# Minibinder edits against glucokinase regulatory protein

The target is glucokinase regulatory protein from Enterobacterales, possibly a single domain of it.

Target sequence: MYSNLRVDVQADNSHWAERQIAIVMAATDCTRSEAKAALASCHQHCRTAILMLLSGLDAWHARELLTKHHDHLRLALREAQRSAVTPAQ

Starting binder: QLSREELLRRLDRRFRVMLRNFKRRAERLRKNGLSEEEFDELIRMFLRAVEKLIELFEHYGLSEDDLEDIEDEAEILAEVMYFKFERAQ

Folding the sequences together gives this model.
Amino acid sequence: MYSNLRVDVQADNSHWAERQIAIVMAATDCTRSEAKAALASCHQHCRTAILMLLSGLDAWHARELLTKHHDHLRLALREAQRSAVTPAQ
Amino acid sequence: QLSREELLRRLDRRFRVMLRNFKRRAERLRKNGLSEEEFDELIRMFLRAVEKLIELFEHYGLSEDDLEDIEDEAEILAEVMYFKFERAQ
């Protein structure tokens, strides 16, 4: 199954992918290449990509932290920043 | 199906609501010591980020599905901009 082809119409409307990149770039001031790489590592989950780029966490830890905070990105970012000196598991 | 003119009018209305909501949220930072100039800069940063997303919608075409997504996308930006100014150090 081609999971990157949600429906045929959506394959022609790849601006969804462009919007995700733009959101990540606007939130983090990263390059387009960095935004694309982060999104690819987390299955195009915008909040996870942003958390990765701003906190340095890998995709798995960033996703876990977001889940802990019920996808509230600000709260996840605050915890990641508070733990920056000694990252806790 | 909504006309392009109607979709743009709805986008403008959602943008105004999003800005109003963000201003209300940011007022908490004023109580926590954020200066009026820093508050104005925060609002300008949010405006620039949302305007970039709107430009992408206009460039690629706006659909009703995009309208439904824009509020979540703006919330992502709002959470990050709030985090940057809340002085979490």

All structures and binding effects described here are computed, not measured.

## The third helix

The first candidate changes binder Ile76 to Val and Glu79 to Leu. In the starting design, the initial reference, Ile76 rests against target Arg47, while Glu79 lies along target Arg74 and hydrogen-bonds to the backbone there and at Leu73. The predicted effect is strongly negative. No reliable binding pose emerges, and the two edits cannot be separated.

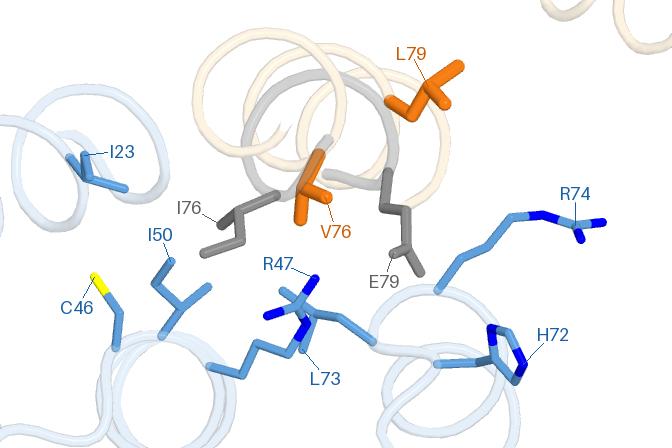
Ile76 to Val and Glu79 to Leu near target Arg47, Leu73 and Arg74, with old side chains gray, new ones orange and target residues blue. Here and below, any dashes link polar atoms that lie close in one sampled model; the text follows the consensus of the predictions, so the two can differ.

The next edits are Glu73 to Phe and Leu77 to Val. Glu73 contacts target Ile23 and forms a salt bridge with Arg19; Leu77 covers target Ile23, Ala26 and Ala27. This candidate comes out far behind in the prediction. Phe73 spreads across target Val7, Trp16, Arg19, Gln20 and Ile23, but Val77 loses steady contact and binder Asp72 loses its bridge to target Arg47. The bulky ring may unseat the helix.

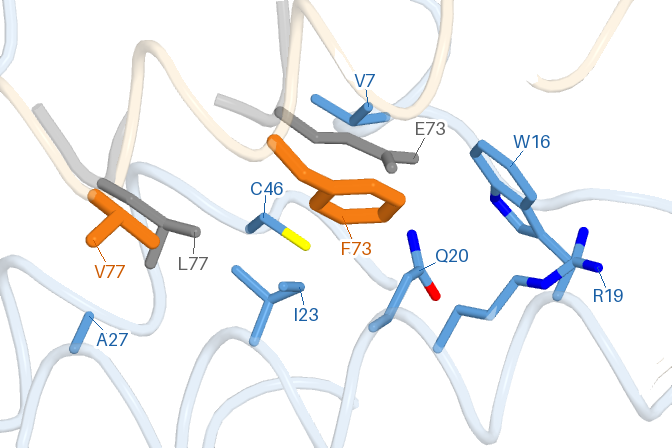
Glu73 to Phe and Leu77 to Val near target Trp16, Arg19, Ile23 and Ala27.

## Both helices along the target's Arg19–Ala27 face

Binder Lys23, on the first helix, has no steady target contact. The edit Lys23 to Ala is expected to enhance affinity, and this candidate becomes the reference. The pose shifts: Ala23 grazes target Ala26, binder Phe15 reaches target Arg19, and binder Leu53 and Tyr60 lose contacts. Removing a long, charged side chain probably lets the first helix settle closer.

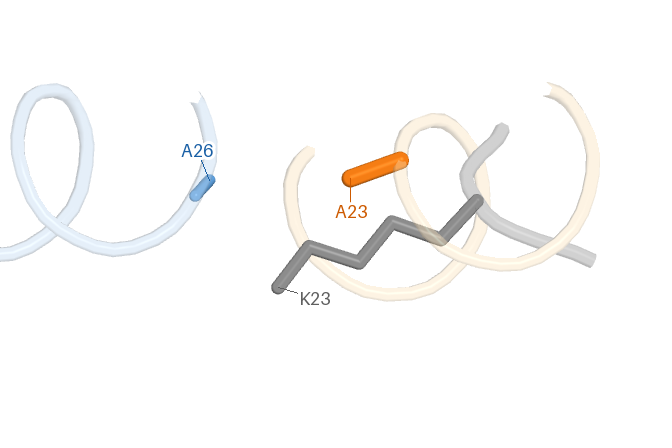
Lys23 to Ala beside target Ala26.

Asp72 to Glu is paired with Val80 to Ala. Asp72 bridges to target Arg47, and Val80 touches target Ala27 and Leu73. The prediction is essentially unchanged. Glu72 keeps the bridge and Ala80 still meets Ala27, suggesting some latitude in size when the chemistry is preserved.

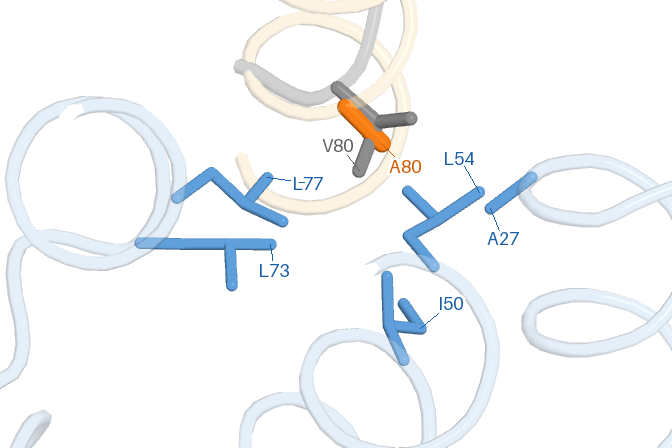
Val80 to Ala near target Ala27 and Leu73.

Glu73 to Gly removes a side chain that contacts target Ile23, bridges to Arg19 and now hydrogen-bonds to Gln20. The predicted effect is neutral, so the reference stays. Gly73 only brushes Ile23, but binder Asp66 forms a salt bridge with target Arg19, which may compensate.

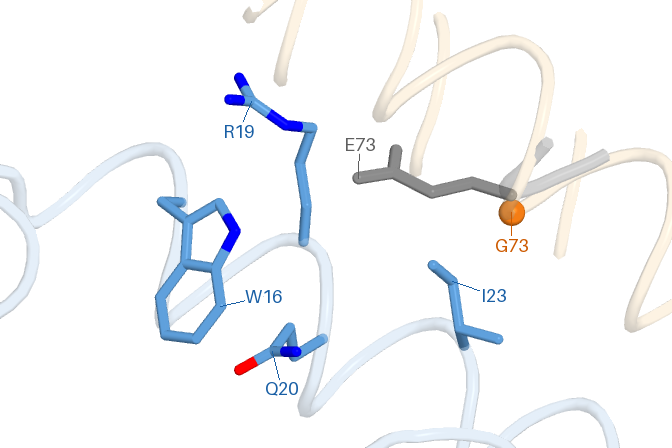
Glu73 to Gly near target Arg19, Gln20 and Ile23.

Arg4 to Ile and Arg16 to Gln alter residues that respectively bridge to target Asp12 and lean on target Ala22. Together they are expected to reduce affinity. Gln16 touches target Glu18 and Ala22, whereas Ile4 has no steady partner. The lost charge pair is a plausible cause.

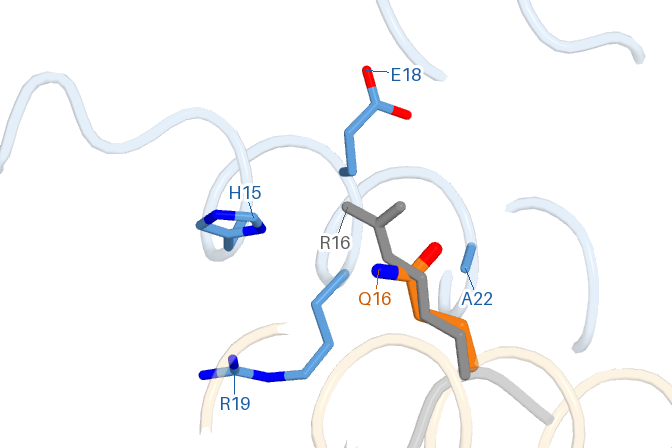
Arg16 to Gln near target Glu18 and Ala22.

Another candidate combines Phe15 to Leu, at a contact with target Arg19, and Glu79 to Tyr, at a hydrogen bond to the backbone of target Leu73. It falls far behind in the prediction, with no dependable pose. Tyrosine may be too large for this site, although the smaller residue at 15 could also matter.

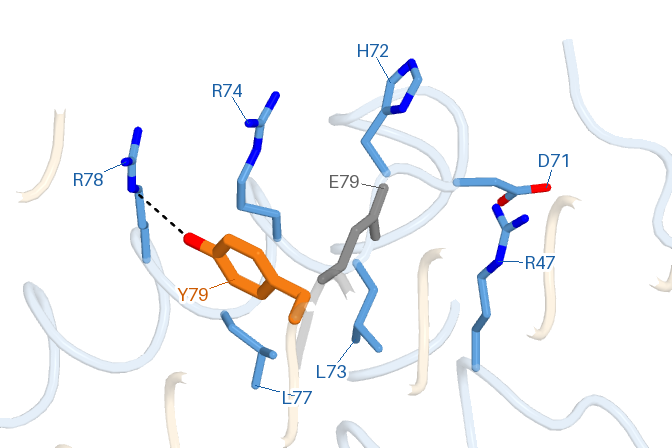
Glu79 to Tyr near target Leu73 and Arg74.

## The center and ends of the interface

Ile76 to Gln replaces a side chain lying against target Cys46 and Arg47. The predicted effect is strongly negative, and the binder cannot be placed with confidence. This lone edit suggests that the site needs nonpolar packing, which a polar amide supplies poorly.

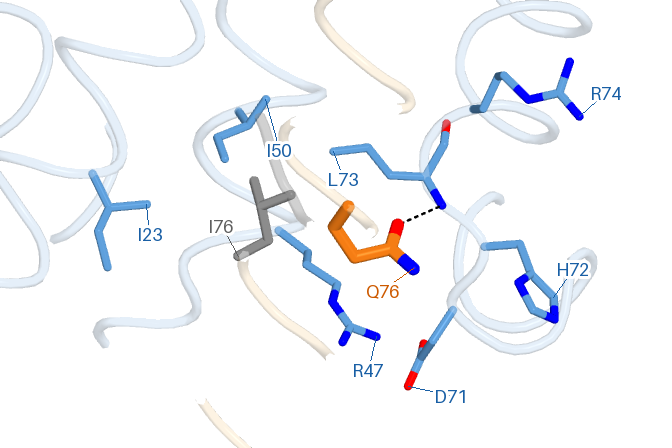
Ile76 to Gln near target Ile23, Arg47 and Ile50.

Ala23 to Asp changes the light contact with target Ala26, while Glu73 to Met changes the partner of target Arg19, Gln20 and Ile23. Affinity is expected to drop sharply. In a shifted pose, Asp23 has no steady contact, Met73 lies on target Trp16, Arg19 and Ile23, and binder Asp72 no longer bridges to target Arg47. Either the new charge or the nonpolar bulk could displace the binder.

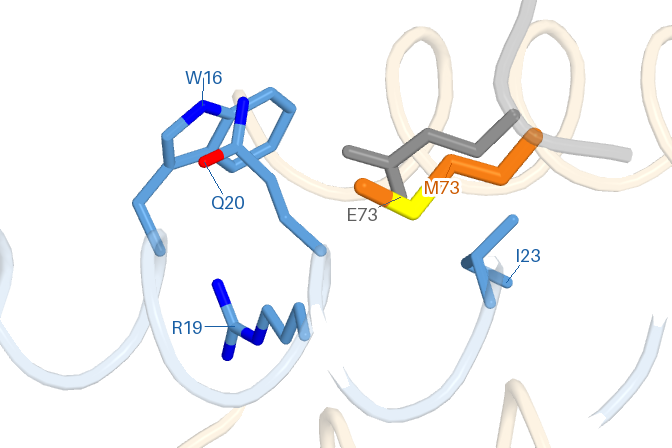
Glu73 to Met near target Trp16, Arg19 and Ile23.

Phe15 to Leu returns, this time with Val80 to Asp. Phe15 touches target Arg19, and Val80 touches target Ala27 and Leu73. The prediction puts this candidate far behind and yields no trustworthy pose. Burying a carboxylate among nonpolar residues is probably costly, but Leu15 is common to this candidate and the earlier Tyr79 one.

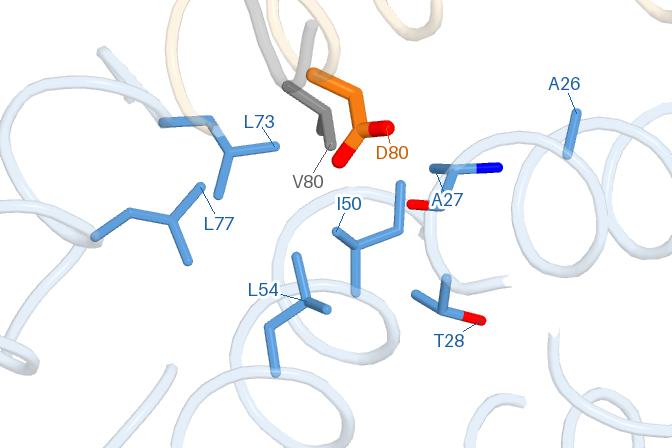
Val80 to Asp near target Ala27, Ile50 and Leu73.

Arg16 to Thr and Ala23 to Asp modify the contacts with target Ala22 and Ala26, respectively. Here the predicted effect is negative. Thr16 hardly reaches Ala22, and Asp23 sits near target Asp29, so weaker packing and charge repulsion may both contribute.

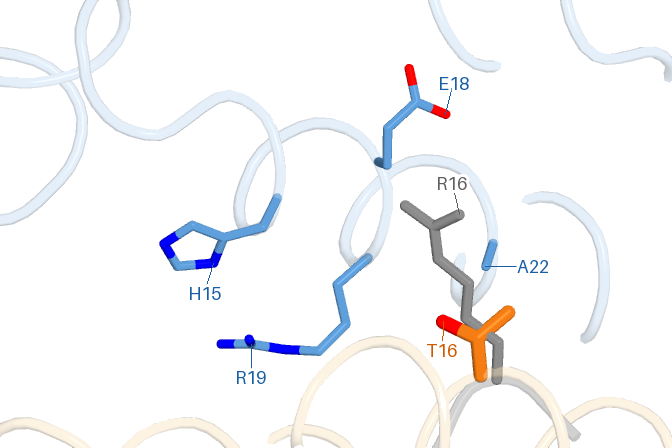
Arg16 to Thr near target Glu18 and Ala22.

Ile70 to Lys and Glu86 to Lys replace a packing partner of target Arg19 and a salt-bridge partner of target Arg74. A large reduction in affinity is expected. Neither lysine holds a target contact, and the bridge from binder Asp72 to target Arg47 disappears. The target's arginines probably repel the added positive charges.

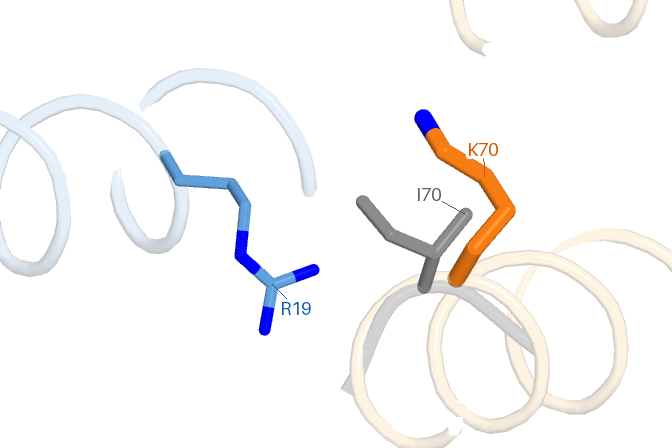
Ile70 to Lys beside target Arg19.

Glu73 to Gly is next combined with Glu79 to Ala. The first glutamate engages target Arg19, Gln20 and Ile23, and the second bonds to the backbone of target Leu73. This candidate comes out ahead in the prediction and becomes the reference. Gly73 and Ala79 just graze target Ile23 and Arg74, while binder Glu5 gains target His15 and binder Asp66 makes a backbone hydrogen bond with target Arg19. Since Gly73 alone is neutral, the gain likely involves Ala79, alone or in combination, perhaps by allowing a closer fit.

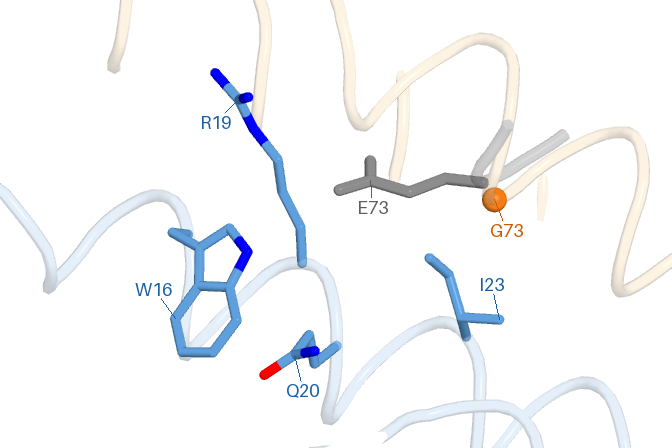
Glu73 to Gly near target Trp16, Arg19, Gln20 and Ile23.

## Around target His15, Arg19 and Ala26

Asp66 to Phe alters the residue making that bond with target Arg19, and Met81 to Lys alters one that skims target Ala26 and Ala27. The pair is expected to reduce affinity. Lys81 hydrogen-bonds to the backbone of target Ala26, but Phe66 scarcely meets Arg19, and binder Glu5, Leu8 and Asp12 lose contacts with target His15. These losses may outweigh the new bond.

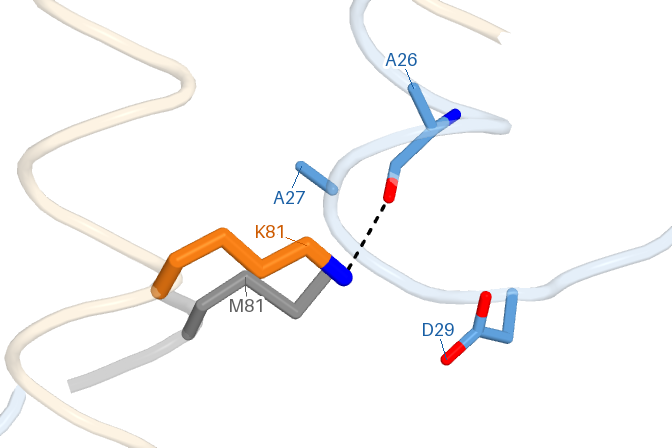
Met81 to Lys near target Ala26, Ala27 and Asp29.

Arg10 to Gln affects a binder position with no steady target contact. The candidate finishes level with the reference in the prediction. Gln10 also stays clear of the target, which probably explains the tolerance.

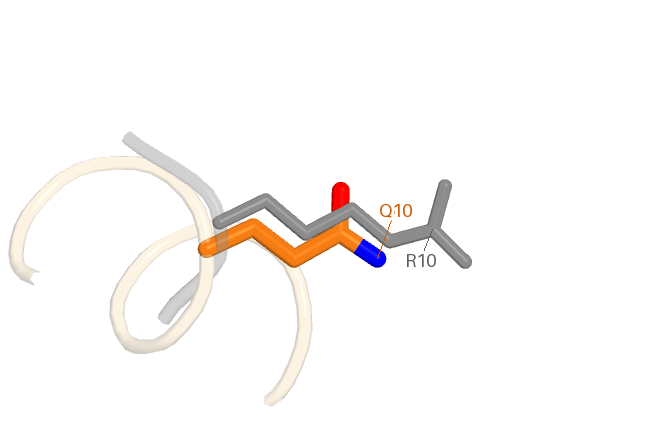
Arg10 to Gln, with no target residue close enough to be drawn.

Arg9 to Asp reverses a charge at the edge of target His15. No appreciable change in affinity is expected, and the edit is not kept. Asp9 makes the same faint contact, which appears to contribute little.

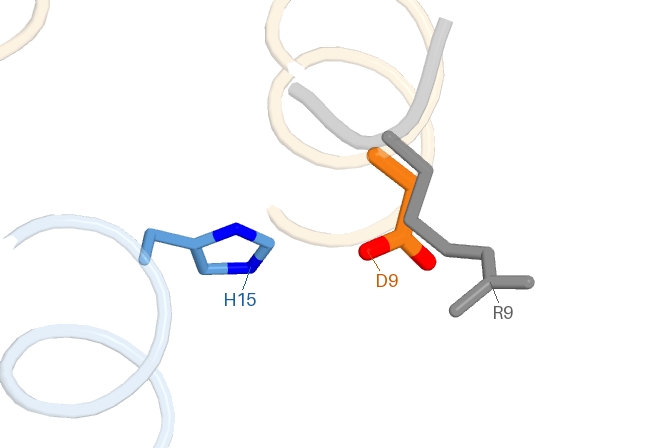
Arg9 to Asp beside target His15.

Arg9 to Asp is then joined by Leu77 to Val; Arg9 brushes target His15, and Leu77 rests on target Ala26 and Ala27. The predicted effect is strongly negative. Val77 retains both alanines, but the pose shifts, bringing in binder Leu53 while binder Glu5, Leu8 and Asp9 lose His15. The first helix seems to lose its hold there.

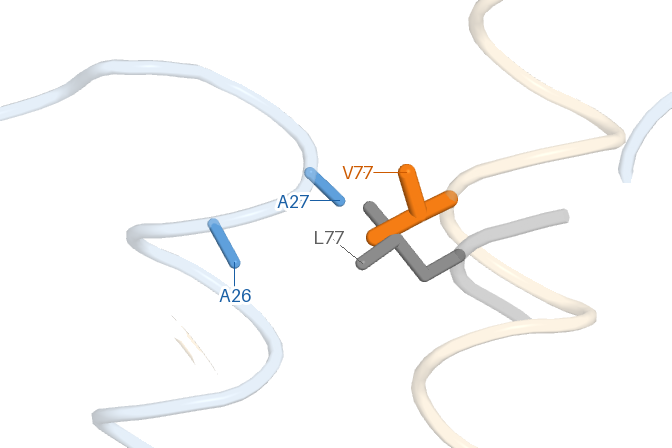
Leu77 to Val beside target Ala26 and Ala27.

Leu77 to Val alone shortens the same contact with target Ala26 and Ala27. Predicted affinity holds about steady, and the reference is retained. Val77 meets target Ile23 and Ala26, and binder Leu19 also reaches Ala26. Asp9 and Val77 are thus tolerated separately but not together, which their own contacts do not explain.

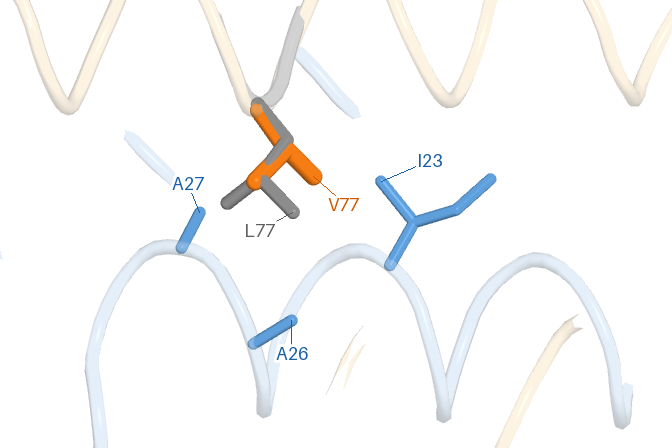
Leu77 to Val near target Ile23, Ala26 and Ala27.

Leu11 to Glu changes a binder residue that only skirts target Arg19. This candidate comes out behind in the prediction. Glu11 forms no steady contact, and binder Glu5 and Leu8 lose target His15. The added charge may disturb the seating of the first helix.

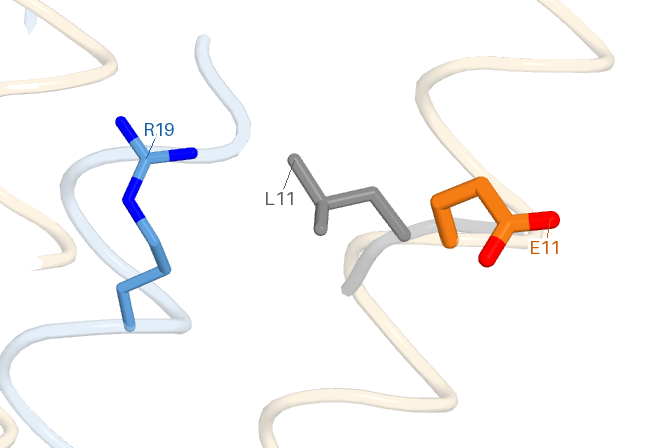
Leu11 to Glu beside target Arg19.

## What the target favors

The best design carries Lys23 to Ala, Glu73 to Gly and Glu79 to Ala. It comes out far ahead of the start in the prediction, with a confidently modelled interface.

Final binder: QLSREELLRRLDRRFRVMLRNFARRAERLRKNGLSEEEFDELIRMFLRAVEKLIELFEHYGLSEDDLEDIEDGAEILAAVMYFKFERAQ

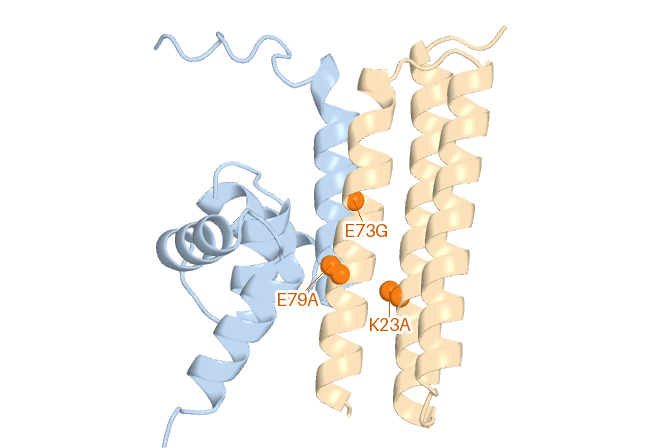
The final complex, with the target pale blue, the binder pale orange and the side chains that differ from the start as orange spheres.

The predictions favor a nonpolar center, with binder Ile76 against target Ile23, Cys46 and Arg47, and binder Leu77 and Val80 over the target's Ala26–Ala27 patch. Ile76 has the clearest support from a single edit. Binder Phe15 and Leu19 add packing on target Ile23, and Tyr82 and Phe83 cover the target's Arg74–Gln81 stretch.

Acidic residues suit the surrounding arginines: binder Asp12 pairs with target Arg19, Asp72 with Arg47, and Glu86 with Arg74 and Arg78. Binder Glu5, Leu8 and Asp12 hold target His15, and several candidates that lose contacts there fall behind. Small side chains are favored at binder position 23 and at 73 and 79 together.

The predictions argue against a polar residue at binder position 76 or an acid at 11. Less certainly, because the evidence comes from paired edits, they disfavor acids at 23 and 80, large nonpolar residues at 73 and 79, and lysines facing the target's arginines. Edits that are neutral separately also need checking in combination.